# Substitutions in a nanobody designed against a UPF0033 domain

The target was a UPF0033 domain-containing protein from Thermodesulfobacteriota.

Target sequence: MKRIDARGLSCPQPVVLTQKELKEKFNVLEVIVDNEVSKENILRLVKRNGMNAALRKEGDDIVITIEK

Starting nanobody, numbered sequentially rather than by an antibody scheme: EVQLLESGGGLVQAGDSLRLSCAASGRTISSFAVGWFRQAPGKEREFVAAISGRSGSTYYADSVKGRFTISRDNAKNTVYLQMNSLKPEDTAIYYCAADRIYVEDSPMKEEDVDYWGQGTQVTVSS

Folding the sequences together gives this model.
Amino acid sequence: MKRIDARGLSCPQPVVLTQKELKEKFNVLEVIVDNEVSKENILRLVKRNGMNAALRKEGDDIVITIEK
Amino acid sequence: EVQLLESGGGLVQAGDSLRLSCAASGRTISSFAVGWFRQAPGKEREFVAAISGRSGSTYYADSVKGRFTISRDNAKNTVYLQMNSLKPEDTAIYYCAADRIYVEDSPMKEEDVDYWGQGTQVTVSS
Repeated sequence: MKRIDARGLSCPQPVVLTQKELKEKFNVLEVIVDNEVSKENILRLVKRNGMNAALRKEGDDIVITIEK
Repeated sequence: EVQLLESGGGLVQAGDSLRLSCAASGRTISSFAVGWFRQAPGKEREFVAAISGRSGSTYYADSVKGRFTISRDNAKNTVYLQMNSLKPEDTAIYYCAADRIYVEDSPMKEEDVDYWGQGTQVTVSS
């Protein structure tokens, strides 16, 4: 499992980092964000790539678990 | 492409149990969230239960909590809905649904469902 902690990063860094990892081989990618805008942009990226995601809250953070 | 086929519906009496199955074909659904919806005659389709793909986290509508259990068997590419203590109010067509993007611990949103099954009738007589 690969993990990206994108909390505290300015737009568009959370999406850029995620997109870079989606181009690599992975079984499960976990991305942690701290705002709704980053969440929404990552979800659009996941959908565009035909992938699956589950979201959960951890305190004020949002954890996005992505699978191919 | 995913194809979902529900089975296990039928006519039963109040208090009985039924187990519905949702068998997937086309590709594995282990990473999909899978849910059940139901539609009674003259009513809008409503959320019943969902199970997350990776975590297996489950969520239930208040009207079925404690009576229904959703489960997943990835080896058979199948999701189940165990329905205990059935009531006449549970009478409906039950639909299996699969969703690529799911917020855990919340109802599955009907408008975001990617694949639907054909439905199976459950009728509970008093």

All structures and effects on binding described here were computed, not measured in experiments.

## The target's helix and neighbouring strand

Step 1 changed binder phenylalanine 32 to leucine and isoleucine 101 to glutamate, and was predicted to impair binding severely. In CDR1, Phe32 had rested against target Asn52. In CDR3, Ile101 had contacted Leu43, Val46 and Lys47 of a target helix, along with Ala53. The variant could not be placed reliably, possibly because a charge suited this largely nonpolar patch poorly.

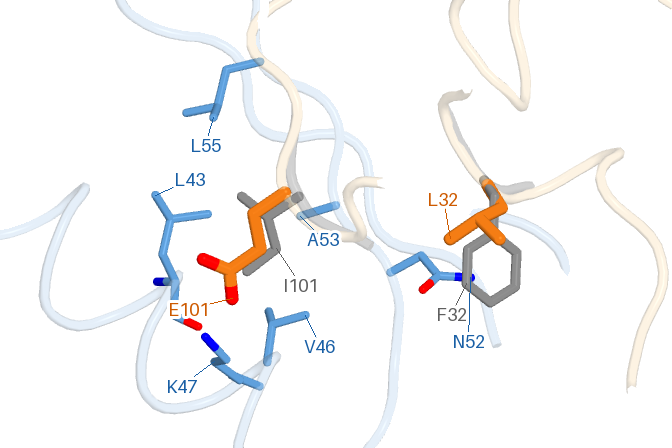
Isoleucine 101 to glutamate and phenylalanine 32 to leucine near target Leu43, Val46, Lys47 and Asn52, with old side chains gray, new ones orange and target residues blue. These views use one predicted model apiece and draw its polar contacts as dashes; the text counts only contacts that most of the models share.

In step 2, binder arginine 100 to tryptophan and tyrosine 102 to tryptophan were expected to hurt greatly. Arg100 had hydrogen-bonded to target Asn52 and the backbone of Gly50. Both CDR3 residues had paired with the target strand through their backbones, Arg100 with Ala53 and Tyr102 with Ala53 and Leu55. No dependable binding arrangement emerged, and the bulky rings may have disturbed this pairing.

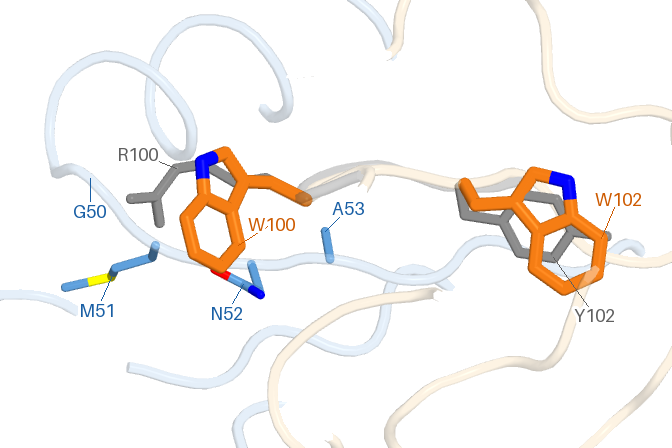
Arginine 100 to tryptophan and tyrosine 102 to tryptophan near target Gly50 to Ala53, overlaid on the earlier design's pose.

Step 3, binder arginine 27 to isoleucine with arginine 100 to isoleucine, was predicted to impair binding sharply. Arg27, in CDR1, had only grazed target Asn52, whereas Arg100 had donated side-chain hydrogen bonds that isoleucine cannot supply. Their loss may explain why the variant's position was uncertain.

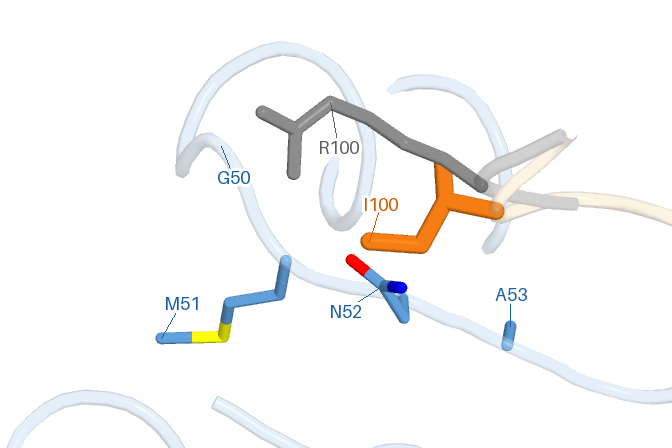
Arginine 100 to isoleucine near target Gly50 to Ala53, overlaid on the earlier design's pose.

Step 4 combined binder phenylalanine 32 to leucine with glutamate 104 to proline, and was expected to hurt considerably. Glu104, in CDR3, had lain against target Ala54 and hydrogen-bonded to Leu55, backbone to backbone. Proline lacks an amide hydrogen and could have interrupted that pairing, although Phe32 was also lost. No reliable complex was obtained.

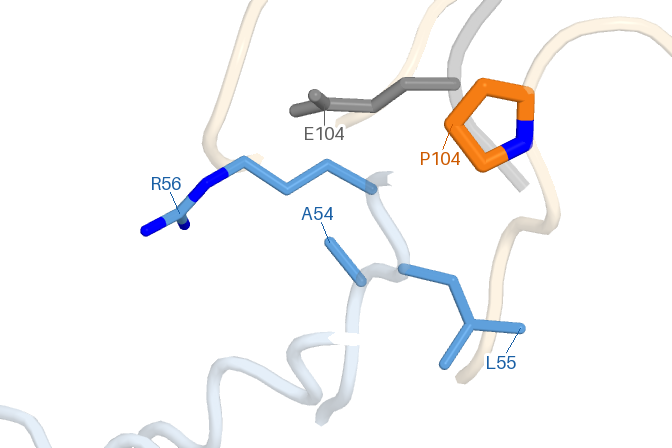
Glutamate 104 to proline near target Ala54, Leu55 and Arg56.

## The loop leading into the target strand

Binder arginine 100 to leucine and tyrosine 102 to phenylalanine, in step 5, were predicted to impair binding greatly. The variant had no well-defined position. Phenylalanine could in principle keep the backbone bonds of Tyr102, so the likelier cause was leucine's inability to hydrogen-bond through its side chain to target Gly50 and Asn52.

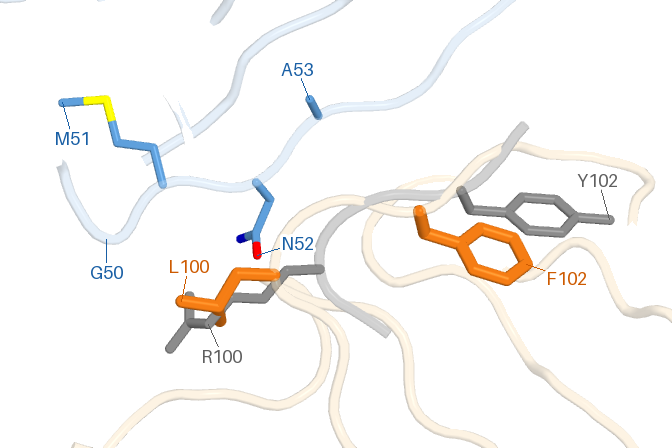
Arginine 100 to leucine and tyrosine 102 to phenylalanine near target Gly50 to Ala53.

Step 6 changed binder serine 52 to lysine and arginine 100 to asparagine, and was predicted to improve binding. In CDR2, Ser52 had brushed target Ala54, and Lys52 made no lasting contact. Asn100 kept the backbone pairing with target Ala53 and bonded to Asn52 and the backbone of Met51, while binder Arg27 gained bonds to target Gly50 and Asn52. Binder Ser31 traded one bond to target Asn52 for one to Glu67. A polar residue at 100 thus appeared compatible with this loop, though neither substitution could be credited alone. Both were carried forward in the best design so far.

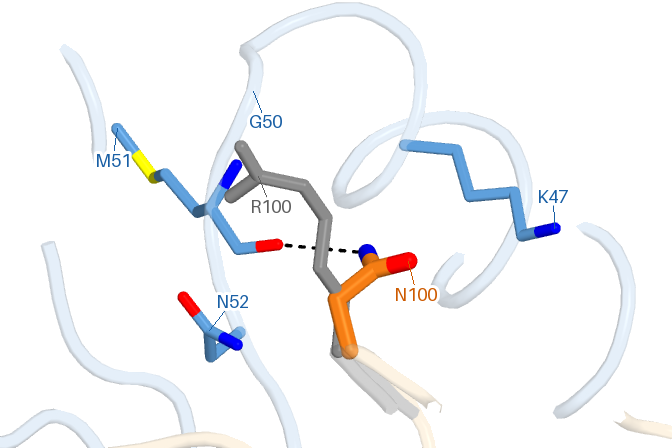
Arginine 100 to asparagine near target Lys47, Gly50, Met51 and Asn52.

## Contacts around target Lys47 and Asn52

In step 7, binder isoleucine 101 to methionine and aspartate 114 to tyrosine were expected to hurt badly. In the best design so far, Ile101 lay against the target helix and Asp114, also in CDR3, formed a salt bridge with target Lys47. Tyrosine removed the charge, and flexible methionine may have fitted less snugly. The variant could not be positioned with confidence.

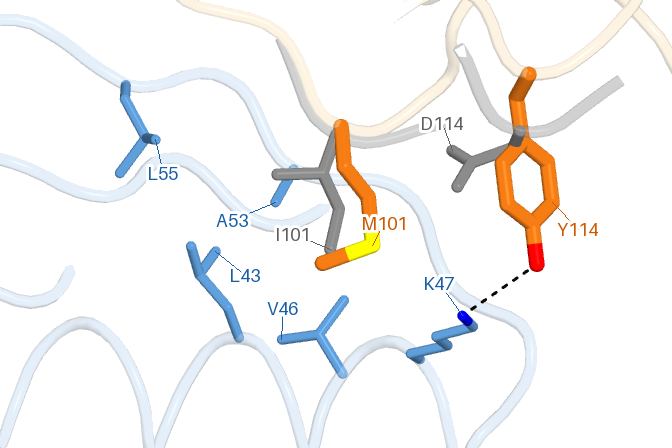
Isoleucine 101 to methionine and aspartate 114 to tyrosine near target Leu43, Val46 and Lys47.

Step 8, binder arginine 27 to isoleucine with phenylalanine 32 to threonine, was predicted to impair binding. Thr32 still touched target Asn52, but Ile27 lost arginine's hydrogen bonds to target Gly50 and Asn52. The binder's Asn100 also lost its bond to Asn52, and Asp114 its salt bridge. These losses apparently outweighed small gains nearby.

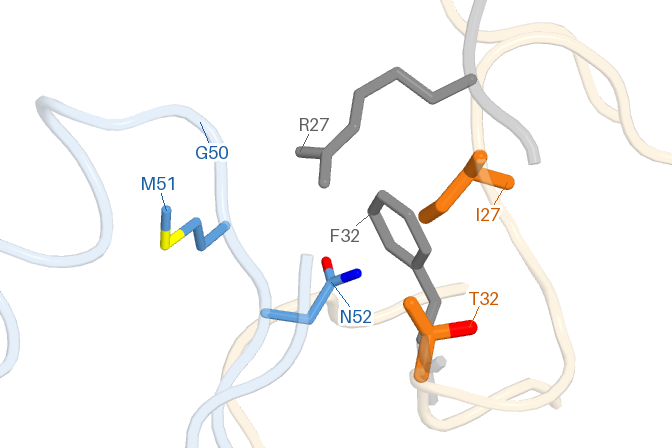
Arginine 27 to isoleucine and phenylalanine 32 to threonine near target Gly50, Met51 and Asn52.

Step 9 introduced binder isoleucine 101 to threonine and aspartate 114 to glycine, which were expected to hurt substantially. Threonine offered less nonpolar surface to target Leu43 and Val46, and glycine could not form a salt bridge with Lys47. Either might account for the lack of a reliable complex.

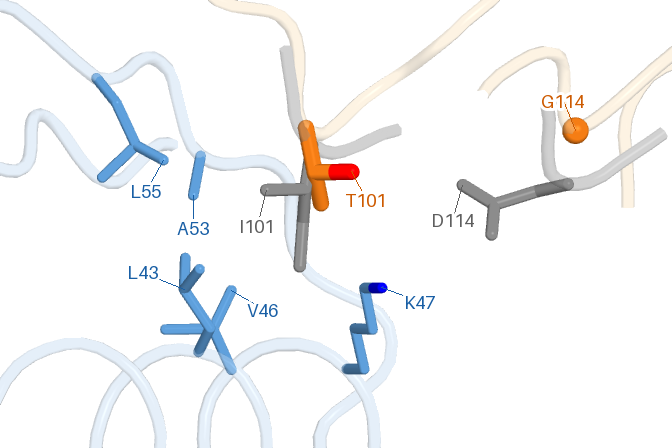
Isoleucine 101 to threonine and aspartate 114 to glycine near target Leu43, Val46 and Lys47.

Binder serine 31 to threonine and asparagine 100 to tryptophan, in step 10, were predicted to impair binding severely. Ser31, in CDR1, had bonded to target Asn52 and Glu67, and Asn100 to target Met51, Asn52 and Ala53. Threonine retained a hydroxyl, so tryptophan's bulk was the more plausible reason for the uncertain placement.

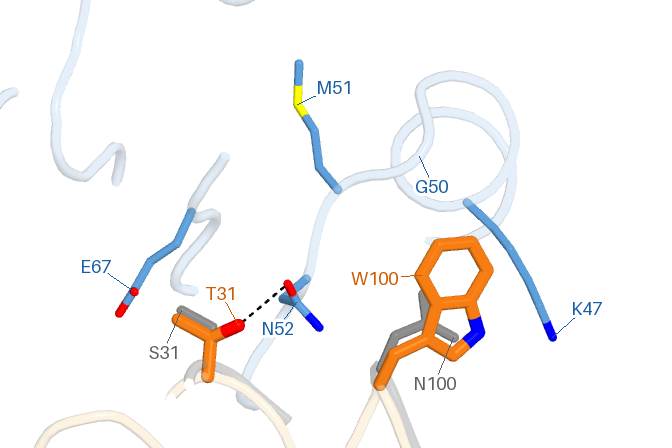
Asparagine 100 to tryptophan and serine 31 to threonine near target Gly50, Met51, Asn52 and Glu67.

In step 11, binder arginine 27 to tyrosine and aspartate 114 to serine were expected to hurt greatly. They removed the guanidinium group that had bonded to target Gly50 and Asn52 and the charge that had paired with Lys47. No convincing complex remained to show which mattered more.

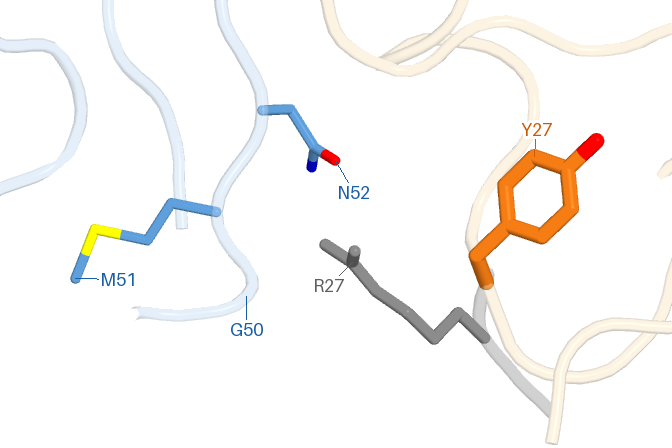
Arginine 27 to tyrosine near target Gly50, Met51 and Asn52.

Step 12 changed binder arginine 27 to glycine and phenylalanine 32 to alanine, and was predicted to impair binding sharply. Gly27 made no persistent contact, and Ala32 only skimmed target Asn52. Binder Ser31 and Asn100 each gained a bond to Asn52 but lost one, to target Glu67 and Met51 respectively. Shrinking both side chains probably left Asn52 poorly covered.

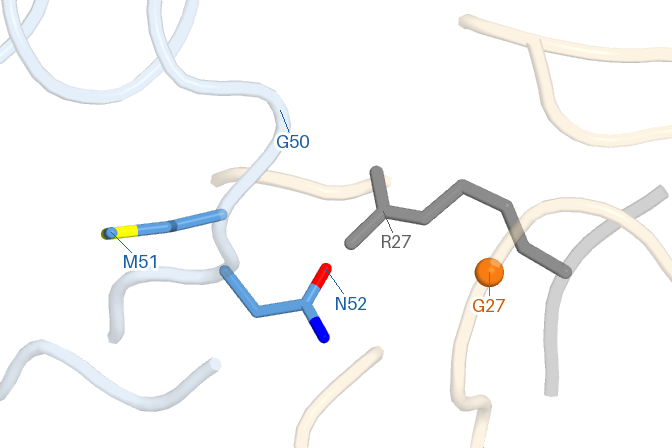
Arginine 27 to glycine near target Gly50, Met51 and Asn52.

## CDR1 and CDR3 along the target strand

Step 13, binder phenylalanine 32 to arginine with tyrosine 102 to tryptophan, was expected to hurt considerably. A flexible, charged side chain replaced the ring against target Asn52, and a larger ring replaced Tyr102, which now also leaned on target Ala54. Either could have fitted poorly, but the placement was too uncertain to tell.

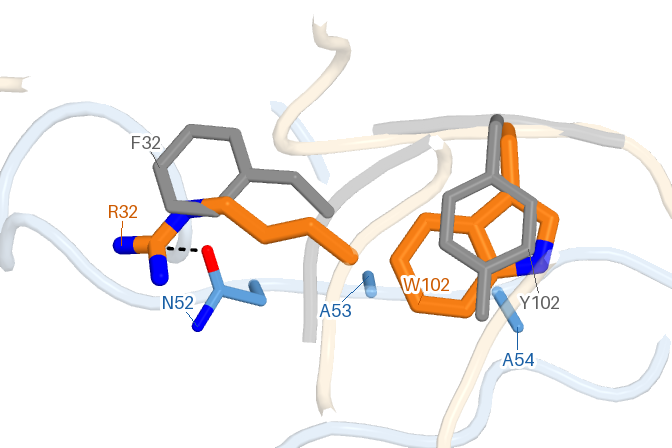
Tyrosine 102 to tryptophan and phenylalanine 32 to arginine near target Asn52, Ala53 and Ala54.

Binder arginine 27 to histidine and glutamate 104 to serine, in step 14, were predicted to impair binding greatly. Histidine may have been too short to bond to target Gly50 and Asn52, and serine too small to match Glu104's contact with target Ala54 and Arg56. No dependable arrangement was found.

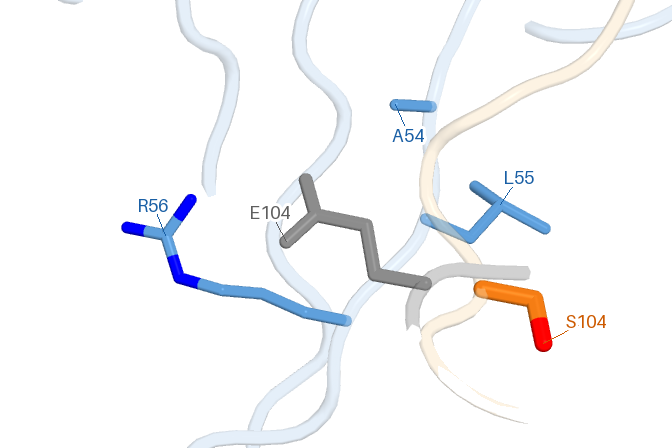
Glutamate 104 to serine near target Ala54, Leu55 and Arg56, overlaid on the earlier design's pose.

In step 15, binder asparagine 100 to arginine and lysine 109 to glutamate were expected to help. The restored Arg100 kept the bonds to target Met51 and Ala53 and rested against Asn52 instead of bonding to it. Position 109, in CDR3, made no stable contact before or after. Binder Ser31 again bonded to target Asn52 in place of Glu67, while the Arg27 bond to target Gly50 and the Asp114 salt bridge disappeared. The contacts did not clearly explain the gain. Both substitutions entered the best design so far.

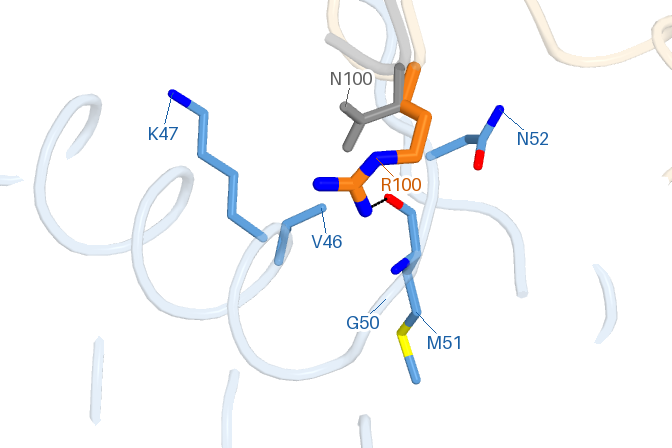
Asparagine 100 to arginine near target Lys47, Gly50, Met51 and Asn52.

Step 16 combined binder tyrosine 102 to valine with valine 103 to glycine, and was predicted to impair binding severely. Tyr102 had paired with the target strand, and Val103 had lain against target Leu55. Glycine removed that side chain and may have loosened CDR3, and the variant could not be reliably placed.

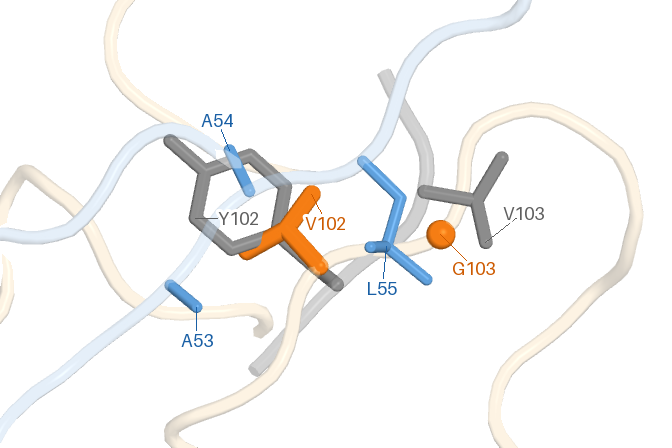
Tyrosine 102 to valine and valine 103 to glycine near target Ala53, Ala54 and Leu55.

## The resulting interface

The design from step 15 was the best overall: EVQLLESGGGLVQAGDSLRLSCAASGRTISSFAVGWFRQAPGKEREFVAAIKGRSGSTYYADSVKGRFTISRDNAKNTVYLQMNSLKPEDTAIYYCAADRIYVEDSPMEEEDVDYWGQGTQVTVSS

It was predicted to bind far better than the starting nanobody, with moderate confidence in the modelled interface. It differed only by serine 52 to lysine and lysine 109 to glutamate. Neither new residue contacted the target steadily, so their effect was presumably indirect.

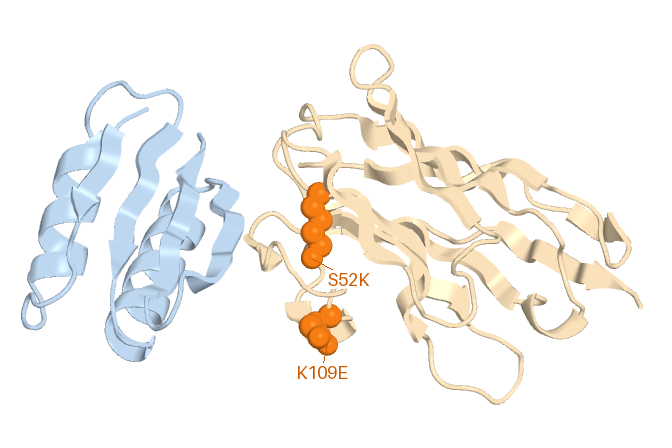
The final complex, with the target pale blue, the binder pale orange and side chains that differ from the start as orange spheres.

## What the predictions favored

The predictions favored a CDR3 whose backbone at positions 100, 102 and 104 paired with target Ala53 and Leu55. They favored arginine or asparagine at binder position 100 for hydrogen bonds to the target loop, and nonpolar Ile101 against target Leu43, Val46 and Lys47. Binder Tyr102, Val103 and Glu104 covered target Ala54, Leu55 and Arg56. Around target Asn52, the preferred binder residues were polar Arg27 and Ser31 and aromatic Phe32. Binder Arg54, never varied, formed a salt bridge with target Glu67, whereas the bridge from Asp114 appeared dispensable.

Because substitutions came in pairs, individual preferences remained inferences. With that caution, the predictions argued against nonpolar or aromatic residues at binder position 100, replacing Ile101, Arg27 or Phe32, and putting tryptophan at 102, glycine at 103 or proline at 104.